Designing a nanobody against a Mycobacteriales N-acetyltransferase domain-containing protein

Target sequence: MITILDGTDFRHRDFRELLRLAGDFDDDALDRVIATELPGMSVLGHRTDGTLTGAAAFEPDSGSLEYIAVASAAQGRGTGTALVRAVREQLPGRDVSARTDDDAVDFYRRLGFTVTAAPEDPRWPGRRRYHCVLPGTARL

Starting nanobody, numbered sequentially rather than by an antibody scheme: DVQLQESGGGLVQAGGSLRLSCAASGSITSMHSVGWWRQAPGKEREFVARIRSSGNEALADSVKGRFTISIDSAENTLALQMNRLKPEDTAVYYCFAIDKSDYWGQGTQVTVSS

This is the structural model for those sequences.
């Protein structure tokens, strides 16, 4: 079951751990993202039997999918796909975009995102980066 | 480690303007987000404005229409243009940046007299 999360949900440990996983944040950076970024985003949660098993955060104005994570115990069950589909439903007729790396790019390809190379991050030279776009007209 | 250094604080009369600048030792455009917080005497730090790497900007409701945040990529600096200043804007203003960790400047005092 997918629901919209709010500031009450952001204080819970389960959500906090998913966001940590999504961005590889330490505790201080995690606090700053929750305080300064999530209020400007729409956040969806996936629940199985009342347990939060995944989350996705996106910018409604741009269609940028900024964070997505699935709990280890729930991986391989289509939770990530369900979250992206729900993000798409919140953006009718609009493109969904994401930035990713070699580790995750195949997930986006399988979902029908158009994948193009992105500029390297100077802090991590040699690491490939990708810009992924799901056109508003594409079927999931 | 990213080092952040604010400048441009000072005393200004209500209705006036001030421009804060933040220099960084690391590439500002490579950070996940960069921005400004402030702390008034006896209060907790509060969010002022930020820019994410996507280019998305957010400002606190209390400063929308009066403050503008920007990045100068060539100079590797973050700026906060503050117009129509009010006594309520009196605070120490901190530059911040987020990557896997957060980084903070030392702060610069802004005082708005009535």
């Amino acid at each position: 079951m997918i629901t919209i999360l709010d500031g009450t949900d952001f204080r819970h440990r389960d959500f906090r751990e998913l966001l940590r996983l999504a961005g590889d944040f330490d505790d201080d950076a995690l606090d700053r993202v929750i305080a300064t970024e999530l209020p400007g985003m729409s956040v969806l949660g996936h629940r199985t039997d009342g347990t939060l098993t995944g989350a996705a955060a996106f910018e409604p104005d741009s269609g940028s999918l900024e964070y997505i994570a699935v709990a280890s115990a729930a991986q391989g069950r289509g939770t990530g796909t369900a979250l992206v589909r729900a993000v798409r439903e919140q953006l009718p007729g609009r493109d969904v975009s994401a930035r990713t790396d070699d580790d995750a790019v195949d997930f986006y390809r399988r979902l029908g995102f158009t994948v193009t190379a992105a500029p390297e991050d100077p802090r991590w030279p040699g690491r490939r980066r990708y810009h992924c776009v799901l056109p508003g007209t594409a079927r999931l | 480690d990213v080092q952040l250094q604010e400048s441009g604080g000072g005393l200004v009369q209500a209705g006036g303007s001030l421009r804060l600048s933040c220099a960084a030792s690391g590439s500002i455009t490579s950070m996940h987000s960069v921005g400004w917080w402030r702390q008034a005497p006896g209060k907790e730090r509060e969010f002022v404005a930020r820019i994410r790497s996507s280019g998305n900007e957010a400002l606190a409701d209390s400063v929308k229409g009066r403050f503008t945040i920007s990045i100068d990529s060539a100079e590797n600096t973050l700026a906060l243009q503050m117009n129509r200043l009010k006594p309520e804007d009196t605070a120490v203003y901190y530059c911040f940046a987020i990557d896997k960790s957060d980084y903070w400047g030392q702060g610069t005092q802004v005082t708005v007299s009535s």

All structures and binding effects here are computed predictions, presumably reasonable but not measured.

Step 1. For Asp99Gly with Lys100Arg, the predicted consequence for complex formation is a loss. In the parent (the best design so far), these CDR3 residues form salt bridges: Asp99 with target Arg123, and Lys100 with target Asp24. The variant has no reliable pose. Glycine removes a charge and arginine reshapes one, so either could be responsible.

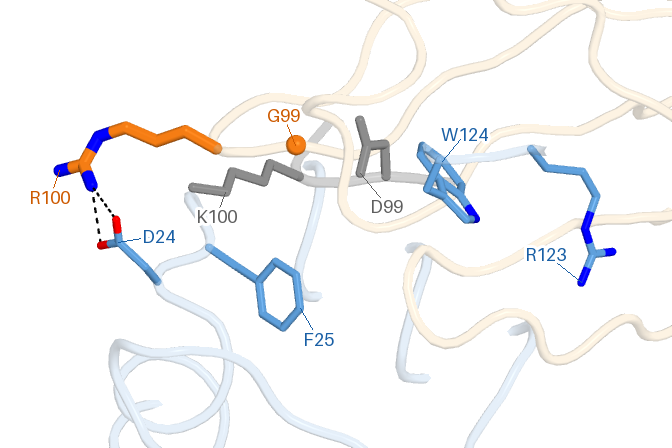
Asp99Gly and Lys100Arg near target Asp24 and Arg123, with old side chains gray, new ones orange and target residues blue. Throughout, dashed lines are the polar contacts of just the one model drawn; some don't hold up in repeat predictions, and the text doesn't count them.

Step 2. When it comes to Ser54Leu, Asn56Trp and Ser101Pro, predicted binding gets worse. In the parent's CDR2, Ser54 grazes target Glu59, Glu66 and Arg99, and Asn56 rests against Glu59. In CDR3, Ser101 hydrogen-bonds to target Asp26. Proline cannot donate that bond and tryptophan may crowd Glu59, but without a dependable pose these remain guesses.

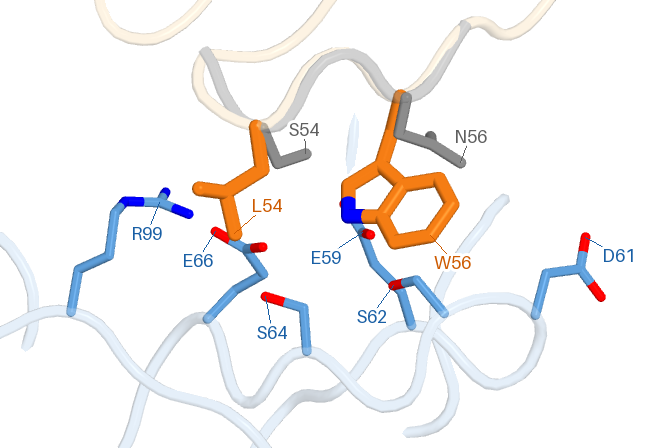
Asn56Trp and Ser54Leu, laid onto the parent's pose, near target Glu59, Glu66 and Arg99.

Step 3. Carrying Ser30Ile and Ile98Glu, the binder is expected to attach less firmly. The parent's Ser30, in CDR1, contacts target Arg123 and shares a backbone hydrogen bond with it, while Ile98 lies against Arg32 and Val33 on a target helix. The variant cannot be placed with confidence. Burying a charge on that partly nonpolar surface may be costly, though Ile30 could also contribute.

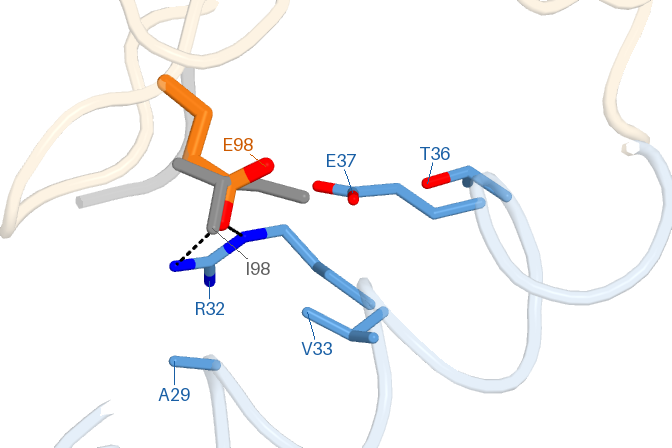
Ile98Glu beside target Ala29, Arg32, Val33 and Glu37.

Step 4. Ser54Asp with Asp99Ile gives a predicted loss in complex formation. No trustworthy pose emerges. Isoleucine cannot keep the parent's salt bridge to target Arg123, and Asp54 would bring negative charge near target Glu59 and Glu66. Either could hurt.

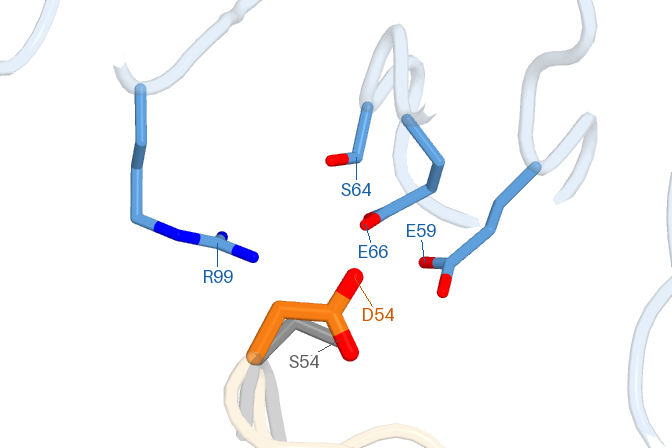
Ser54Asp, laid onto the parent's pose, near target Glu59, Glu66 and Arg99.

Step 5. With Ile98His and Asp99Arg, modelled binding gets worse. Histidine puts a polar ring where isoleucine meets target Arg32 and Val33, and arginine reverses the charge that pairs with target Arg123. The variant's placement is uncertain, and the two effects cannot be separated.

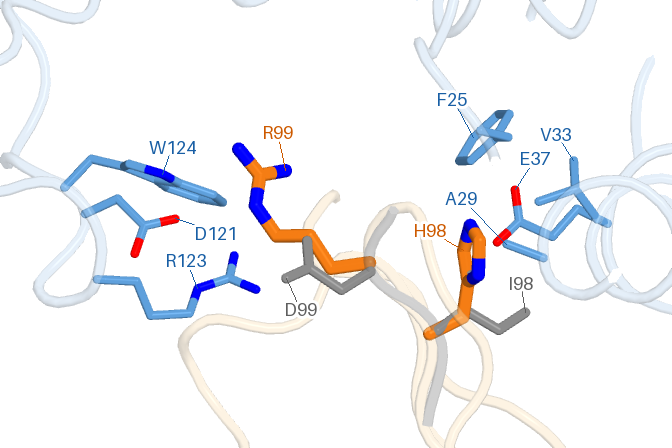
Ile98His and Asp99Arg, laid onto the parent's pose, near target Phe25, Val33 and Arg123.

Step 6. Carrying Lys100Gly alone, the binder is predicted to hold less firmly. The parent's lysine lies against target Asp24 and forms a salt bridge with it, while its backbone hydrogen-bonds to that of target Asp26. The variant has no convincing pose. This single edit shows that position 100 matters, probably because glycine both removes the charge pair and loosens the backbone.

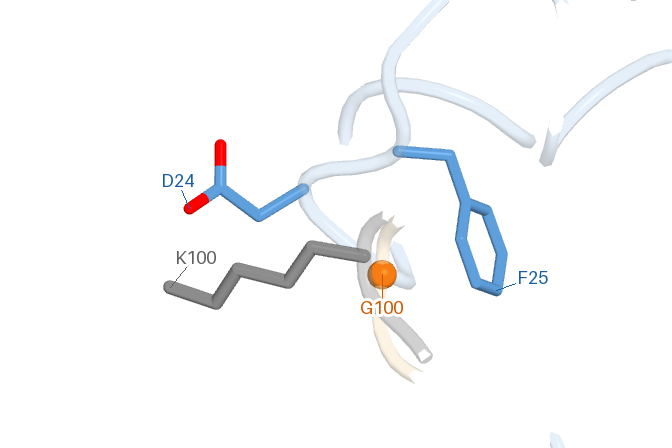
Lys100Gly, laid onto the parent's pose, beside target Asp24 and Phe25.

Step 7. The computed effect of Asp99Lys with Lys100Arg on complex formation is a loss. Lys99 would face target Arg123 with a like charge, and Arg100 would offer target Asp24 a broader, flatter group than lysine does. With no reliable pose to inspect, the cause stays open, and the starting design remains the parent.

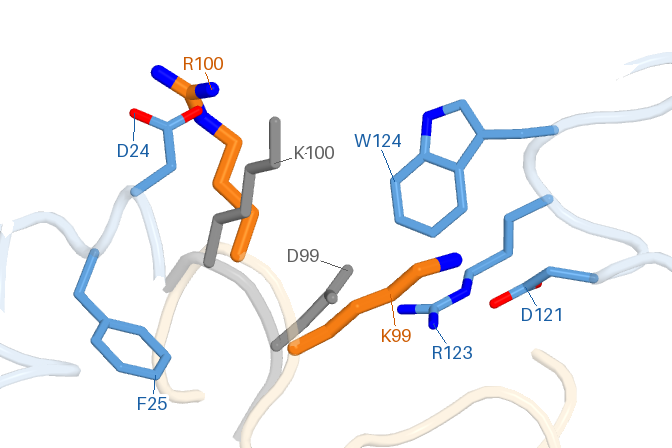
Asp99Lys and Lys100Arg, laid onto the parent's pose, near target Asp24, Asp121 and Arg123.

Step 8. As for Ser54Phe, predicted binding gets better. Where serine only brushes the target, phenylalanine packs against Arg99 on a target strand and Asp121 in a target loop. The pose shifts, and binder His32 gains contact with target Arg123. The ring probably helps by covering surface that serine cannot reach; even charged residues have carbon-rich stretches to pack against. Phe54 is carried forward.

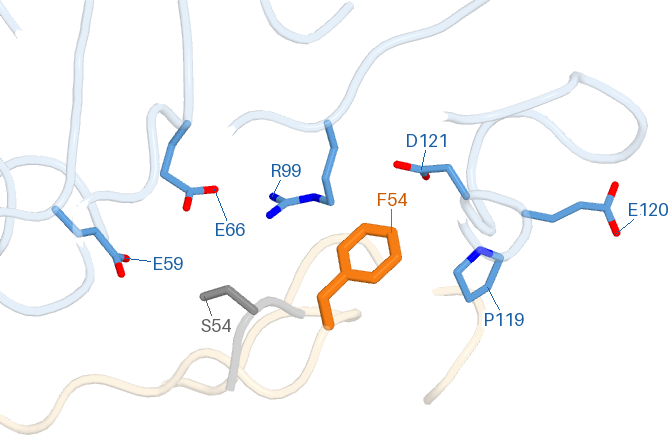
Ser54Phe among target Arg99, Pro119, Glu120 and Asp121.

Step 9. Carrying Ser53Leu and Ile98Leu, the binder is expected to attach much more firmly. Leu53 keeps the contact that serine now makes with target Pro122, using a larger nonpolar side chain. Ile98, in the shifted pose, touches target Phe25 and Arg32; Leu98 keeps these and adds Ala29 and Val33. Phe54 also gains a backbone hydrogen bond to target Arg99. Better nonpolar fit is a plausible explanation, though neither leucine can take sole credit. Both enter the parent.

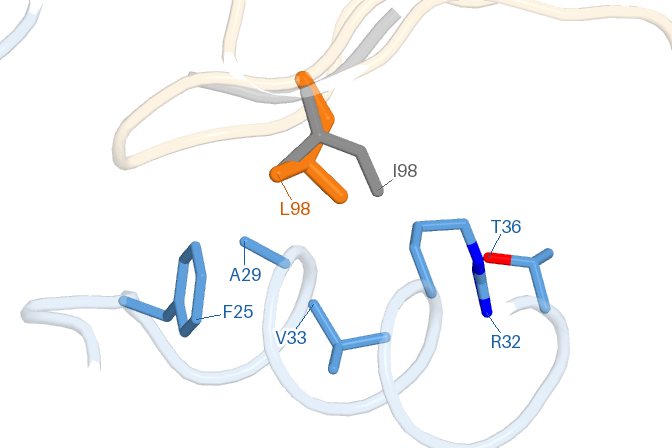
Ile98Leu against target Phe25, Ala29, Arg32 and Val33.

Step 10. Arg52Thr, Phe54Asn and Asp99Gly together bring a large predicted loss in complex formation. Arg52 forms salt bridges with target Glu37, Glu59 and Glu66, whereas threonine hardly reaches Glu59. Asn54 still touches target Arg99 but loses the backbone hydrogen bond and the packing on Asp121 and Pro122. Position 99 makes only glancing contacts before and after. The pose shifts, and binder His32 loses its hydrogen bond to target Tyr67. The CDR2 losses are the likeliest cause.

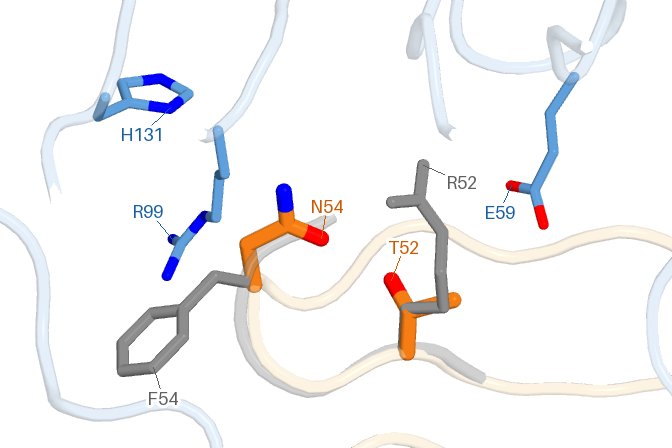
Arg52Thr and Phe54Asn near target Glu59 and Arg99, with the parent laid onto the new pose.

Step 11. With Ser30Asn and Ser101Asp, predicted binding stays about where it was. Asn30 has less contact with target Pro122 than serine does, and Asp101 trades a hydrogen bond to target Asp26 for a salt bridge with target Arg32. As the pose shifts, binder His32 exchanges its bonds to target Glu37 and Tyr67 for one to Arg123, and framework Trp37 and Phe47 reach target Pro39. Gains and losses seem to cancel, and the parent stays.

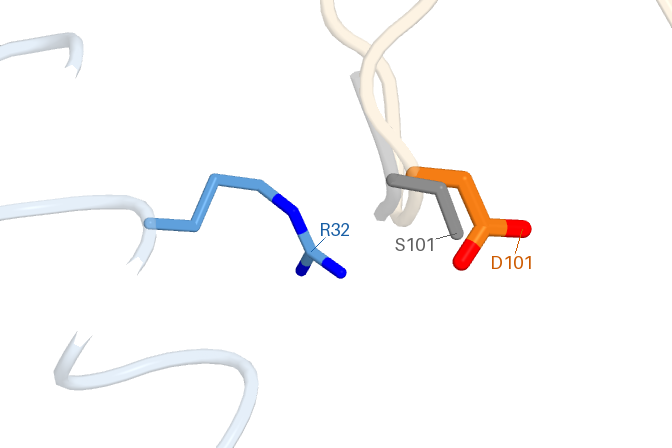
Ser101Asp beside target Arg32, with the parent laid onto the new pose.

Step 12. Carrying Leu53Ile, Phe54Tyr and Ser101Thr, the binder is modelled as attaching less firmly. Thr101 preserves the hydrogen bond to target Asp26. Ile53, however, loses target Pro122, and Tyr54 keeps its hold on target Arg99 but loses Asp121 and Pro122. Binder His32 gains some contact, apparently too little to compensate. Even conservative edits seem able to spoil the fit against this target loop.

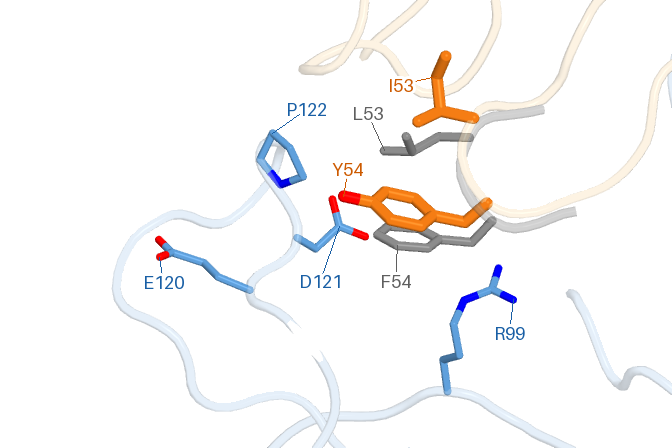
Leu53Ile and Phe54Tyr near target Arg99, Asp121 and Pro122.

Step 13. For Leu98Ile with Asp99Ser, the predicted effect on complex formation is a large loss. The parent's Leu98 sits among target Phe25, Ala29, Arg32 and Val33, while Asp99 only skims the target. The variant has no dependable pose. Undoing the leucine may matter, but earlier parents dock with Ile98, so the contacts do not fully explain the result.

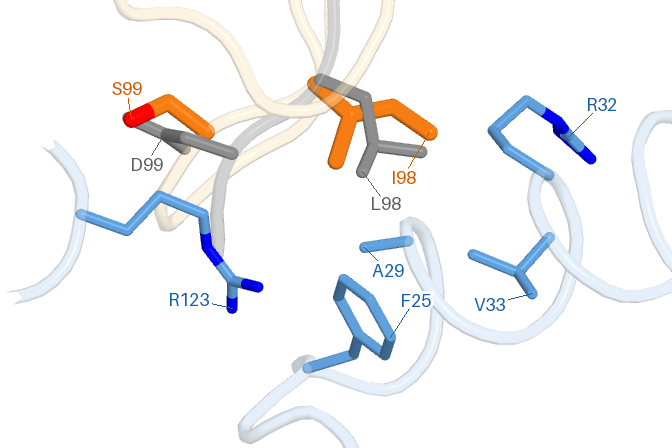
Leu98Ile and Asp99Ser, laid onto the parent's pose, near target Phe25, Val33 and Arg123.

Step 14. When it comes to Met31Phe, Asp99Arg and Ser101Lys, predicted binding gets much better. Phe31 brushes target Pro122, where methionine has no steady contact. Binder Arg99, like the aspartate it replaces, touches the target only lightly. Lys101 packs against target Asp26 instead of hydrogen-bonding to it. Binder Lys100 gains packing and a hydrogen bond to the backbone of target Arg123, and Phe54 reaches target Pro119, although some contacts with target Pro122 and Val33 disappear.

A more positive CDR3 may suit the acidic target loop around Asp24 and Asp26, but no edit is isolated. Asp99Arg also appears in step 5, with another partner edit and a parent whose Asp99 still forms a salt bridge, so context evidently matters. All three edits are carried forward.

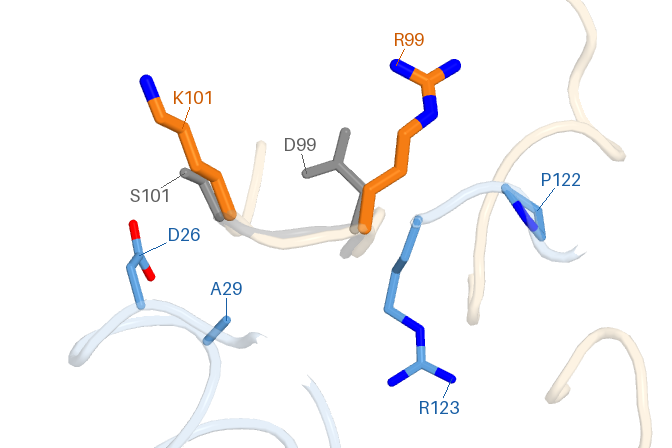
Asp99Arg and Ser101Lys near target Asp26, Pro122 and Arg123.

Step 15. Carrying Phe31Asn, Leu98Ala and Lys100Ser, the binder is expected to hold far less firmly. No credible pose emerges. Alanine is probably too short to fill leucine's place against target Phe25, Ala29 and Arg32, and serine cannot reproduce lysine's links to target Asp24 and Arg123. These look costlier than changing the lightly touching Phe31.

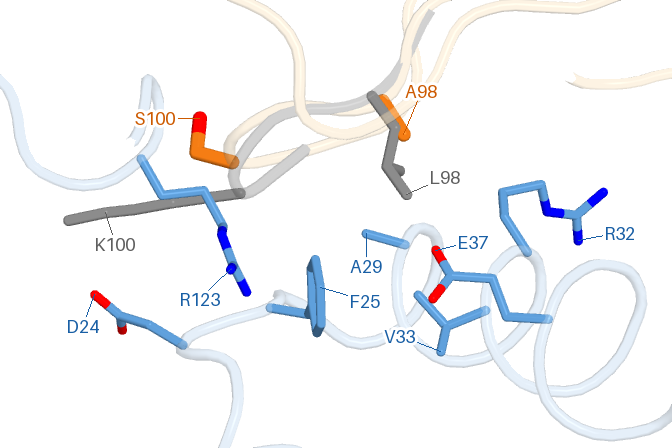
Leu98Ala and Lys100Ser, laid onto the parent's pose, near target Asp24, Phe25, Arg32 and Arg123.

Step 16. Arg50Met, Arg99Tyr and Lys100Arg produce a large computed loss in complex formation. Met50, in CDR2, packs on target Thr36 and Glu37 but gives up arginine's hydrogen bond to the Thr36 backbone. Arg100 keeps its links to target Asp24 and Asp26, while Tyr99 takes over the contacts with target Arg123. Binder Lys101 loses target Asp26, and Trp37 loses target Ala35. The lost bond and reduced positive charge may both contribute, and the parent stays.

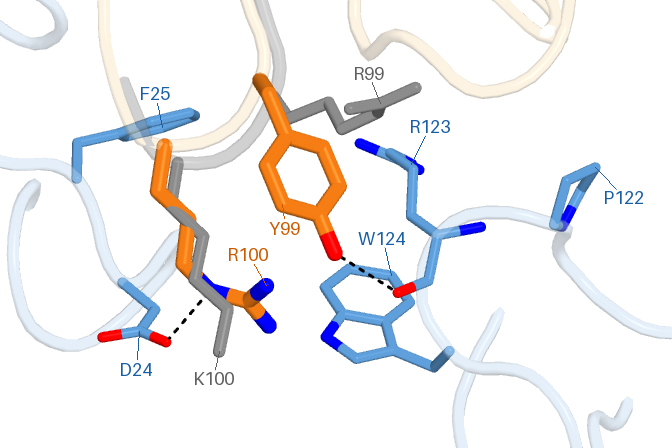
Arg99Tyr and Lys100Arg near target Asp24, Pro122 and Arg123.

The best design comes from step 14 and carries Met31Phe, Ser53Leu, Ser54Phe, Ile98Leu, Asp99Arg and Ser101Lys. Its interface is modelled with confidence, and its predicted binding is far better than the starting design's.

Final sequence: DVQLQESGGGLVQAGGSLRLSCAASGSITSFHSVGWWRQAPGKEREFVARIRLFGNEALADSVKGRFTISIDSAENTLALQMNRLKPEDTAVYYCFALRKKDYWGQGTQVTVSS

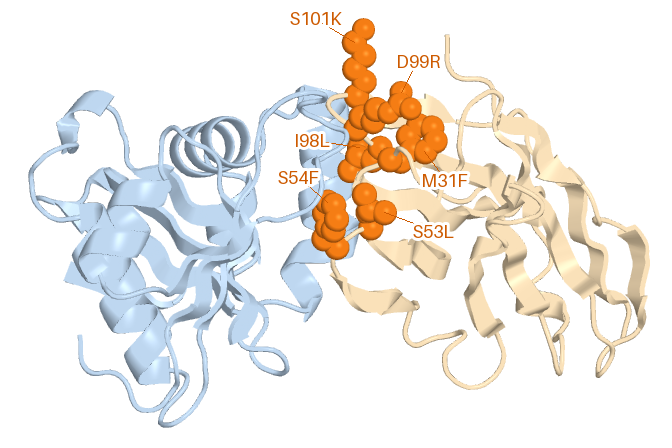
The final complex, with the target pale blue, the binder pale orange and side chains that differ from the start as orange spheres.

For this target, the predictions favor nonpolar packing flanked by positive charge. They favor phenylalanine at binder position 54 against target Arg99 and the loop from Pro119 to Asp121, the only gain traced to a single edit. As a pair, they favor Leu53 against target Pro122 and Leu98 against target Phe25, Ala29 and Arg32. Lys100 anchors target Asp24, Asp26 and Arg123, while Arg52 meets target Glu59 and Glu66. Binder Phe31, Arg99 and Lys101 are supported only as a set.

The modelled interface also uses binder His32, bonded to target Glu37 and Tyr67, and Arg50, bonded to target Thr36. Binder Trp37, Phe47, Asp102 and Trp104 line the target helix around Arg32 and Thr36. Of these supporting residues, only Arg50 has been varied.

The predictions argue against replacing Lys100, even with arginine, against small or polar residues at 98, and against shortening Arg52 or exchanging Leu53 and Phe54 for close relatives. Apart from Lys100Gly, these cautions rest on combined edits.